# Mutating a minibinder against the spore protease YyaC

The target was the spore protease YyaC from Bacillaceae.

Target sequence: MKPRNKRNGGRTLRHTIHSAHSKPTVCRVFYRDANASHILSQALRQTVQPHLPERELVVLAIGTDRSTGDALGPLVGTHLSEMNPSGLPIYGTLDEPVHAMNLKDAIEQIQKNHPRAYILSVDACLGPYKHIGMISLTEGSLRPGAGVNKRLPEVGDLAFTCVVNAGGFMEYFVLQNTRLAHVMKMAQVMANSIYLAWTHLQPKVQPERPVITIRSLEKNAPLPDEKRHDWQTG

Starting binder sequence: DDDDEGRWFVVEAYYPDGRIPQEGERFKRRRDAEKLFDHMRDLLEENGYPVTALVLRSRREGERSVALKTATFDPR

The predicted pose of the binder on its target:
Amino acid sequence: MKPRNKRNGGRTLRHTIHSAHSKPTVCRVFYRDANASHILSQALRQTVQPHLPERELVVLAIGTDRSTGDALGPLVGTHLSEMNPSGLPIYGTLDEPVHAMNLKDAIEQIQKNHPRAYILSVDACLGPYKHIGMISLTEGSLRPGAGVNKRLPEVGDLAFTCVVNAGGFMEYFVLQNTRLAHVMKMAQVMANSIYLAWTHLQPKVQPERPVITIRSLEKNAPLPDEKRHDWQTG
Amino acid sequence: DDDDEGRWFVVEAYYPDGRIPQEGERFKRRRDAEKLFDHMRDLLEENGYPVTALVLRSRREGERSVALKTATFDPR
Repeated sequence: MKPRNKRNGGRTLRHTIHSAHSKPTVCRVFYRDANASHILSQALRQTVQPHLPERELVVLAIGTDRSTGDALGPLVGTHLSEMNPSGLPIYGTLDEPVHAMNLKDAIEQIQKNHPRAYILSVDACLGPYKHIGMISLTEGSLRPGAGVNKRLPEVGDLAFTCVVNAGGFMEYFVLQNTRLAHVMKMAQVMANSIYLAWTHLQPKVQPERPVITIRSLEKNAPLPDEKRHDWQTG
Repeated sequence: DDDDEGRWFVVEAYYPDGRIPQEGERFKRRRDAEKLFDHMRDLLEENGYPVTALVLRSRREGERSVALKTATFDPR
């Protein structure tokens, strides 16, 4: 009789252990999947929830609009900002991009402004042809710049990427000439998924004054024009 | 056309400046490599160069490489 430790578990454990060293993938979906935003939102929420509220979710979208393929990050940041996600810090937009030249400064700003940041890093990548359009959520850091510039630091706690075009050769040409229409659709799916996850991650805000109007219970007033009694209820 | 052990298919790009041709992703199946070839050819035709030729090749260690498809582009 085998002990409690089965060989099948051993092989599975070895795969899991290797995945831990190679940044386990949480979720993969093609951007054209009708359920892509929902699937990604669910994965985002499940992955981020255990870190809140001790950590603060911060979005770091990396890229530049100087090439269509590299515009994914700034497009995500811009779309997400336009949805007005209350309380979610977003770094990297079309108007204020985070790219190779300022990435280190952006990381320093995040560390200063959000010392407990849990960083969702967003970036385009190039990859196998059959993966074009695949959006991936992967635990761990992201090396920006599609892996072409190895001098850039790994960044973030959760990597959110999409393969915008084929990698391996002609990468400068490929990145510059990626169809913007596709990148915009990819970015919209990714931004929608972040927004949807965020609305489920926020706890309901309760009034400082415990009202249940119906108005809730405005029976006790208004708070606060900052009446001193608030700080005296001790 | 399925898998032939030790054989792979690859798309190569040739440049006007005479640099060594650049190889793309390796595939086990010709059909998959041909999809990449067609994709890259369409990009190059739509947006012009930077390459003068795109070649789909069959390779195996110890054998002469075989060109299966070729697209050429005007230098511009």

All structures and binding effects described here were predicted by computation, and none was measured in a laboratory.

Mutant 1. E12V, G24A and E25D together ranked worse than the starting design, the initial reference. Binder loop residue E25 had packed against target P128 and hydrogen-bonded to the backbone of target Y129. The shorter aspartate did neither, perhaps for lack of reach. The binder shifted, and its new A24 contact with target F169 apparently did not compensate.

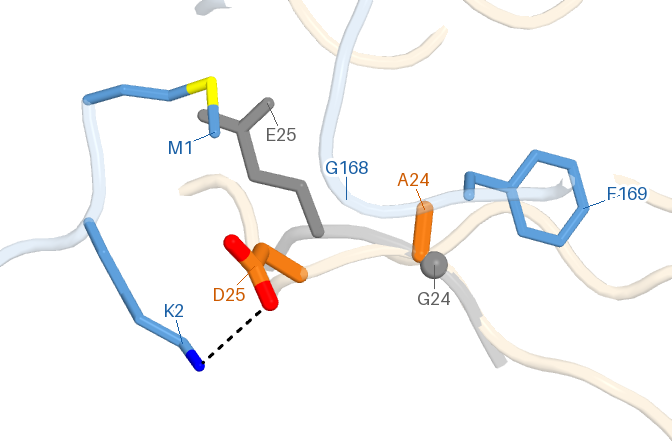
E25D and G24A near target G168 and F169, with old side chains in gray, new ones in orange and target residues in blue. Here and below, any dashes link polar atoms that lie close in one sampled model; the discussion ignores those that don't recur across predictions.

Mutant 2. With K35I, H39Q and L54F, the binder scored far below the reference. On its first helix, K35 and H39 had both rested against target Y129, with H39 also hydrogen-bonding to target N165. The mutant could not be placed reliably, so the effect on these contacts was unknown.

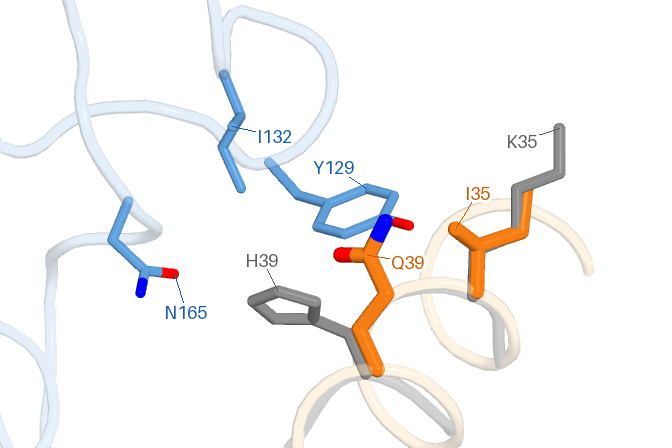
H39Q and K35I overlaid on the reference pose, near target Y129, I132 and N165.

Mutant 3. The calculation disfavored E12R, E23D and E25K. Binder K25 formed a backbone-to-backbone hydrogen bond with target G168, but gave up the glutamate's contacts with target P128 and Y129. Lysine cannot accept a hydrogen bond through its side chain, which may have mattered. Binder L36 also left target F169.

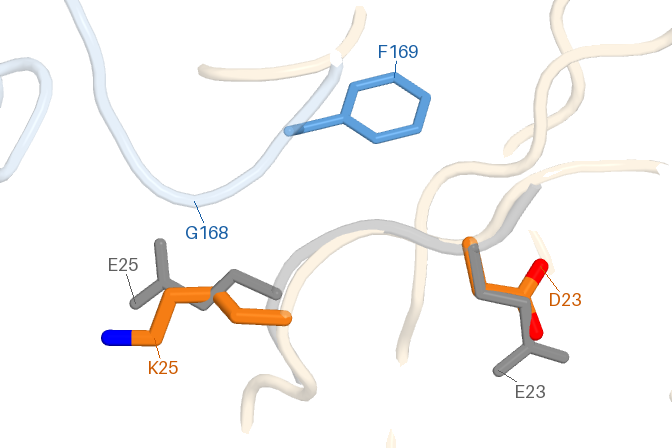
E25K and E23D near target G168 and F169, with the old binder superimposed on the new pose.

Mutant 4. Q22E with R64P was predicted to bind more tightly and became the reference. Like the glutamine before it, binder loop residue E22 lay against target F169 and hydrogen-bonded to the backbone of target M170. A carboxylate may accept that bond more strongly, while proline may stiffen the loop at position 64, which made no lasting target contact. The unchanged contacts could not settle which helped.

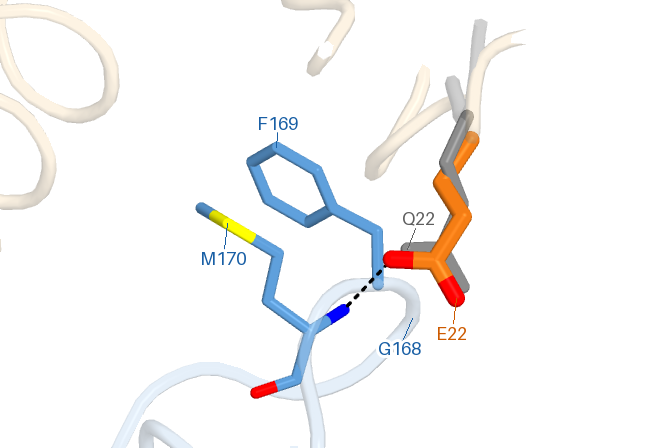
Q22E beside target G168, F169 and M170.

Mutant 5. V11M, Y15M and G24L ranked far worse. Binder M11 and L24 both packed against target F169, but the pose moved, E22 lost its packing and hydrogen bond, and A13 left target M170. The added bulk around F169 may have displaced the binder.

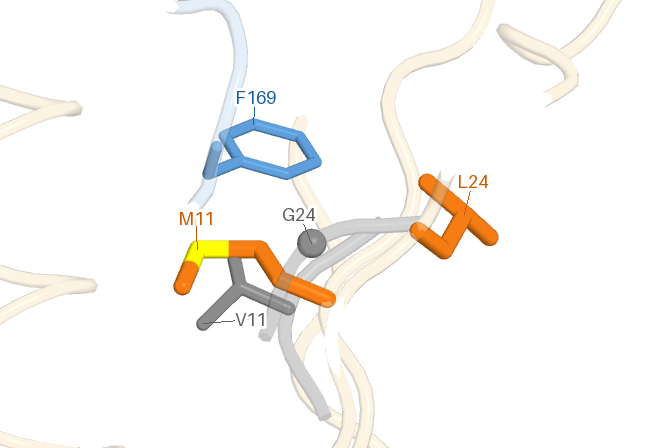
G24L and V11M beside target F169, with the old binder superimposed on the new pose.

Mutant 6. Combining E25D, H39W and N47Q gave much weaker predicted binding. Binder W39 spread across target Y129, N165, A166 and V174, but lacked the histidine's hydrogen bond to N165. D25 again lost the glutamate's contacts, while Q47 kept those of the asparagine. Extra packing seemed a poor exchange for the hydrogen bonds.

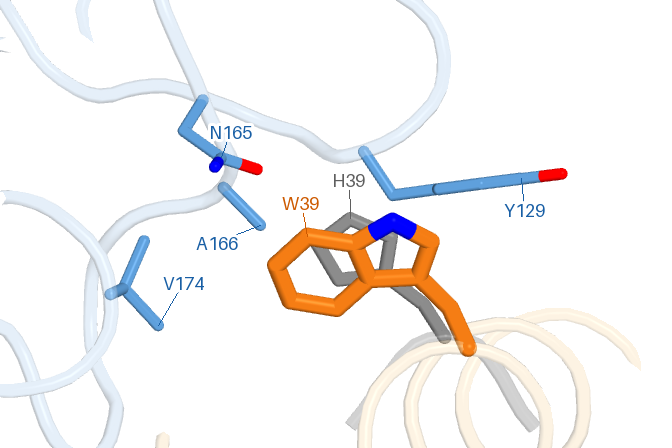
H39W among target Y129, N165, A166 and V174, with the old binder superimposed on the new pose.

Mutant 7. E22A, K35E and H39Q were strongly disfavored by the calculation. They replaced the binder's hydrogen-bonding side chains at 22 and 39 and reversed a charge beside target Y129. No trustworthy pose emerged to show which change mattered most.

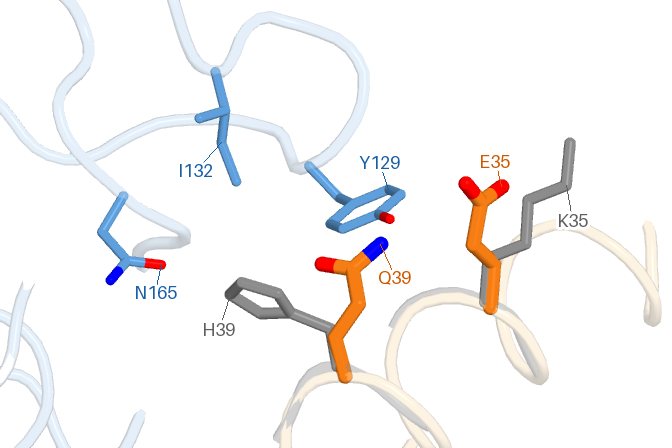
H39Q and K35E overlaid on the reference pose, near target Y129, I132 and N165.

Mutant 8. The binder carrying I20E, V51I and F73Y scored above the reference and replaced it. Only position 51, in a binder loop, touched the target consistently, packing against M170 before and after. Isoleucine's extra carbon may have fitted the flexible methionine more snugly, although the other mutations could also have contributed.

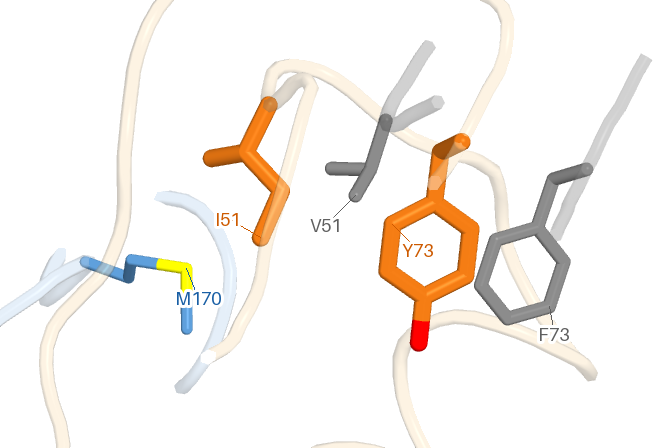
V51I and F73Y, shown with target M170.

Mutant 9. K35R plus M40E was predicted to bind much more weakly. Binder R35 still lay against target Y129. Helix residue M40 had contacted target F169, M170 and V174, and glutamate lost V174 while bringing a charge to this oily patch. The cost of stripping water from that charge was a plausible cause.

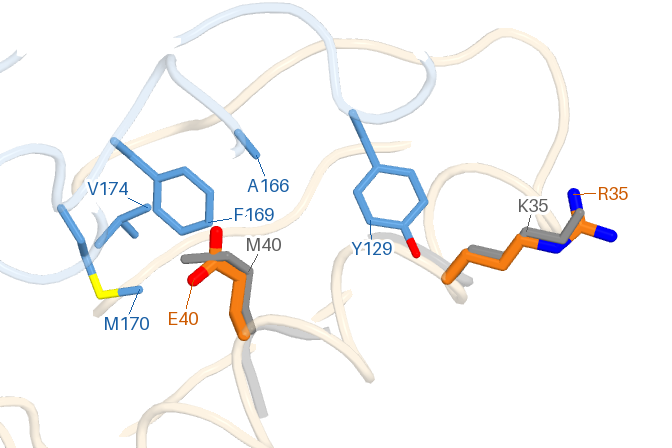
M40E and K35R near target Y129, F169, M170 and V174.

Mutant 10. E12K, R26K and H39Q scored far below the reference. Binder Q39 stayed on target Y129 without bonding to target N165, suggesting that a polar side chain alone could not reproduce the histidine's geometry. The pose shifted, and binder positions 25, 26 and 44 lost their packing against target P128, K6 and M170, respectively.

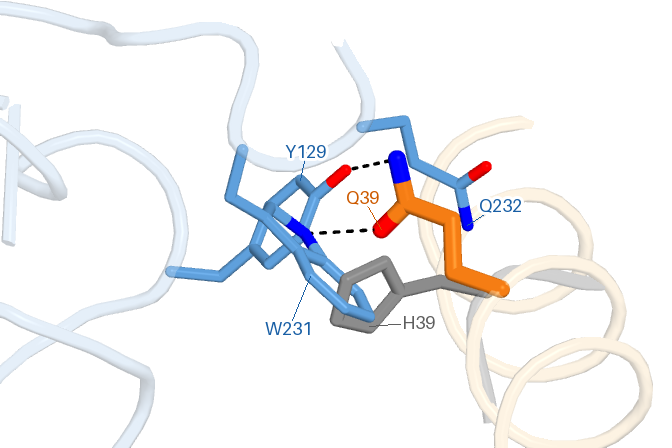
H39Q near target Y129, W231 and Q232, with the old binder superimposed on the new pose.

Mutant 11. Predicted binding was weaker with E22M, F27V and K35G. Binder M22 packed against target F169 and M170 but lost the hydrogen bond, and G35, having no side chain, only grazed target Y129. As the binder moved, its E25 traded target P128 and Y129 for G168.

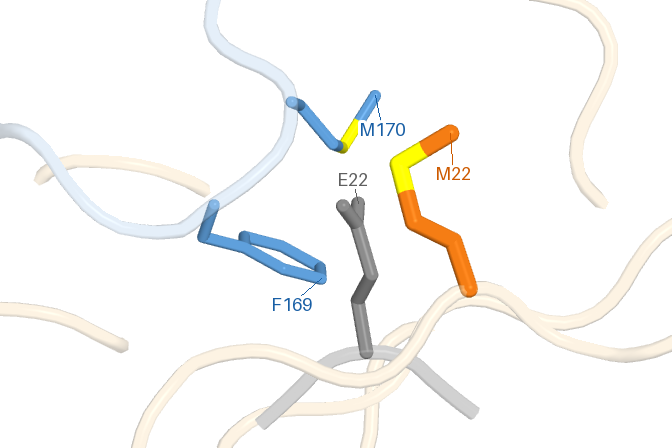
E22M beside target F169 and M170.

Mutant 12. The calculation favored E12A, Y49Q and A67P, which were carried into the reference. Binder strand residue E12 had only brushed target F169, and none of the new residues made a persistent target contact. The contacts therefore did not explain the gain, which may have arisen within the binder itself.

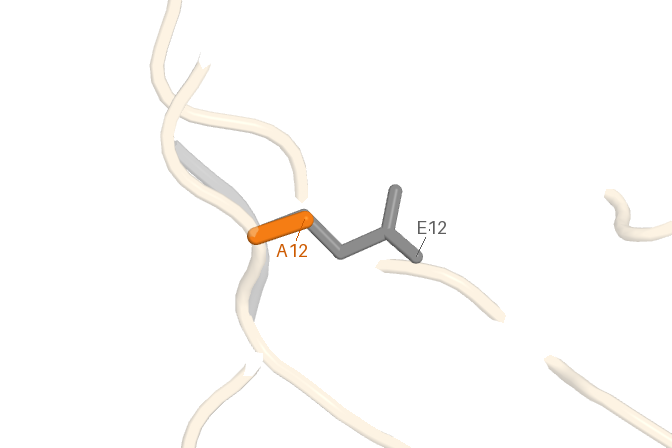
E12A, with no target residue close enough to be drawn.

Mutant 13. K35L with P50D ranked worse. Binder L35 preserved the packing against target Y129, yet E25 lost its hydrogen bond to that residue. Binder P50 had rested on target F173, and aspartate, a poorer partner for an aromatic ring, dropped the contact. Either loss could have been responsible.

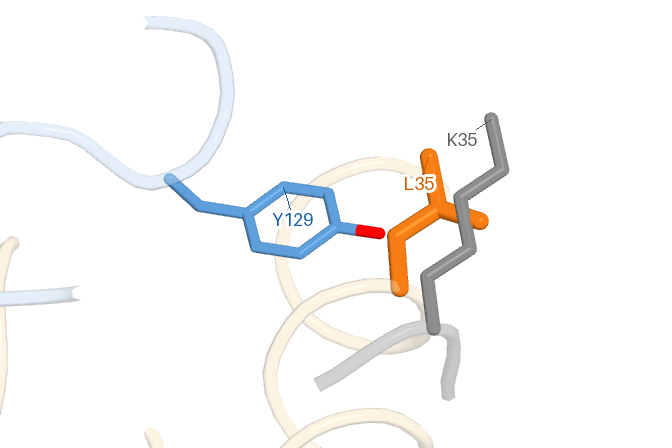
K35L beside target Y129.

Mutant 14. E25V, M40L and E46R were predicted to bind far more weakly. Binder V25 lost its hold on the target, and R46 brought a positive charge close to target R179. Although hydrophobic, binder L40 reached only target F169, missing M170 and V174. Methionine's length and flexibility thus seemed to matter alongside its nonpolar character.

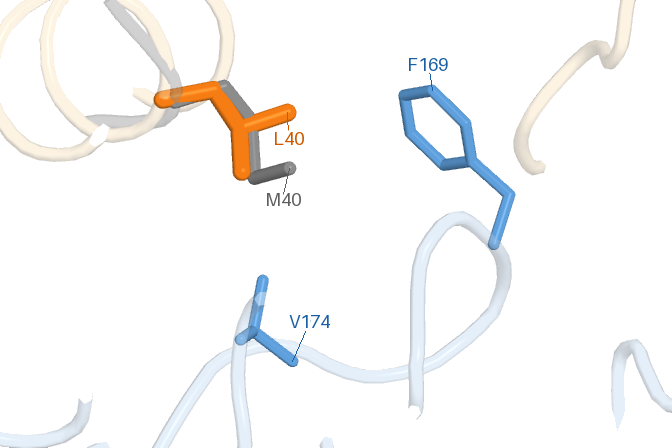
M40L near target F169 and V174, with the old binder superimposed on the new pose.

Mutant 15. The set Y15F, E22R and K35R ranked far worse. Binder R22 formed a salt bridge with target E171 in place of the F169 packing and M170 hydrogen bond. Binder L36, L44 and N47 also lost packing against target F169, M170 and F173, respectively. The charge pair apparently could not offset these losses.

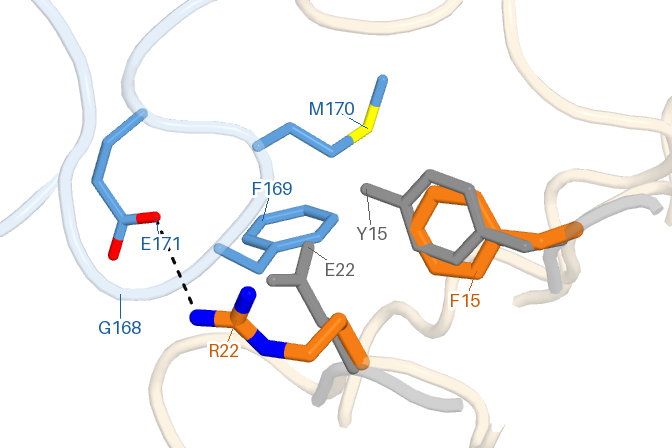
E22R and Y15F near target F169, M170 and E171.

Mutant 16. E22H, E23S and L36F scored well below the reference, by a large margin. Binder F36 added a contact with target A166, but H22 lost the hydrogen bond and scarcely reached target F169. Binder A13 and M40 both left target M170, perhaps because the larger ring at 36 held the surfaces apart.

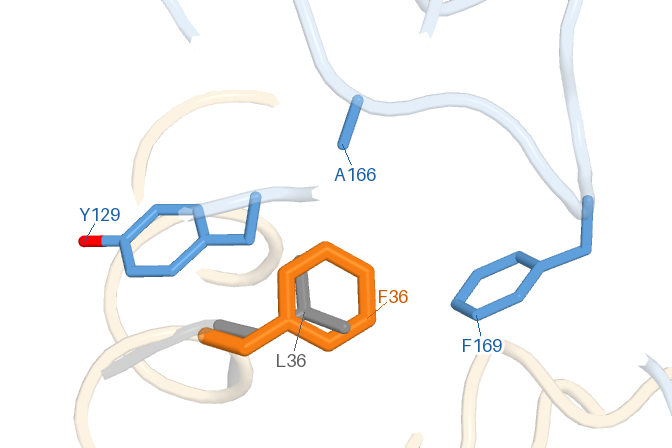
L36F among target Y129, A166 and F169, with the old binder superimposed on the new pose.

The best design overall was mutant 12, which carried E12A, I20E, Q22E, Y49Q, V51I, R64P, A67P and F73Y. It ranked far better than the start, and its interface was predicted with confidence.

Final binder sequence: DDDDEGRWFVVAAYYPDGREPEEGERFKRRRDAEKLFDHMRDLLEENGQPITALVLRSRREGEPSVPLKTATYDPR

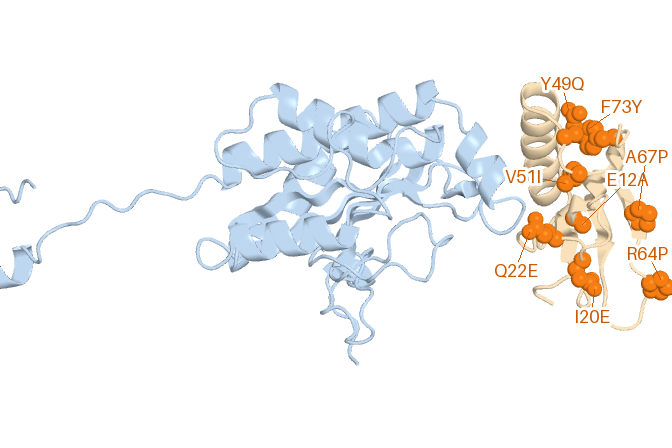
The final complex, with the target in pale blue, the binder in pale orange and side chains that differ from the start as orange spheres.

The predictions favored covering target F169, M170, F173 and V174 with nonpolar side chains of small or moderate size. Binder V11, A13, L36, M40, L43, L44, P50 and I51 supplied this surface, with a flexible methionine preferred at 40 and polar N47 lying against target F173 and N177. Around it, they favored glutamates at binder positions 22 and 25, hydrogen-bonded to the backbones of target M170 and Y129. They also favored histidine at 39 to bond with target N165, and lysine at 35 to lie against Y129.

Because mutations always came in groups, these preferences were inferences. On that evidence, the predictions argued against crowding target F169, putting a charge at binder position 40, placing a positive residue near target R179, or trading those hydrogen bonds for extra packing or a salt bridge. They favored conservative changes at the interface, combined with changes outside it that left the main contacts intact.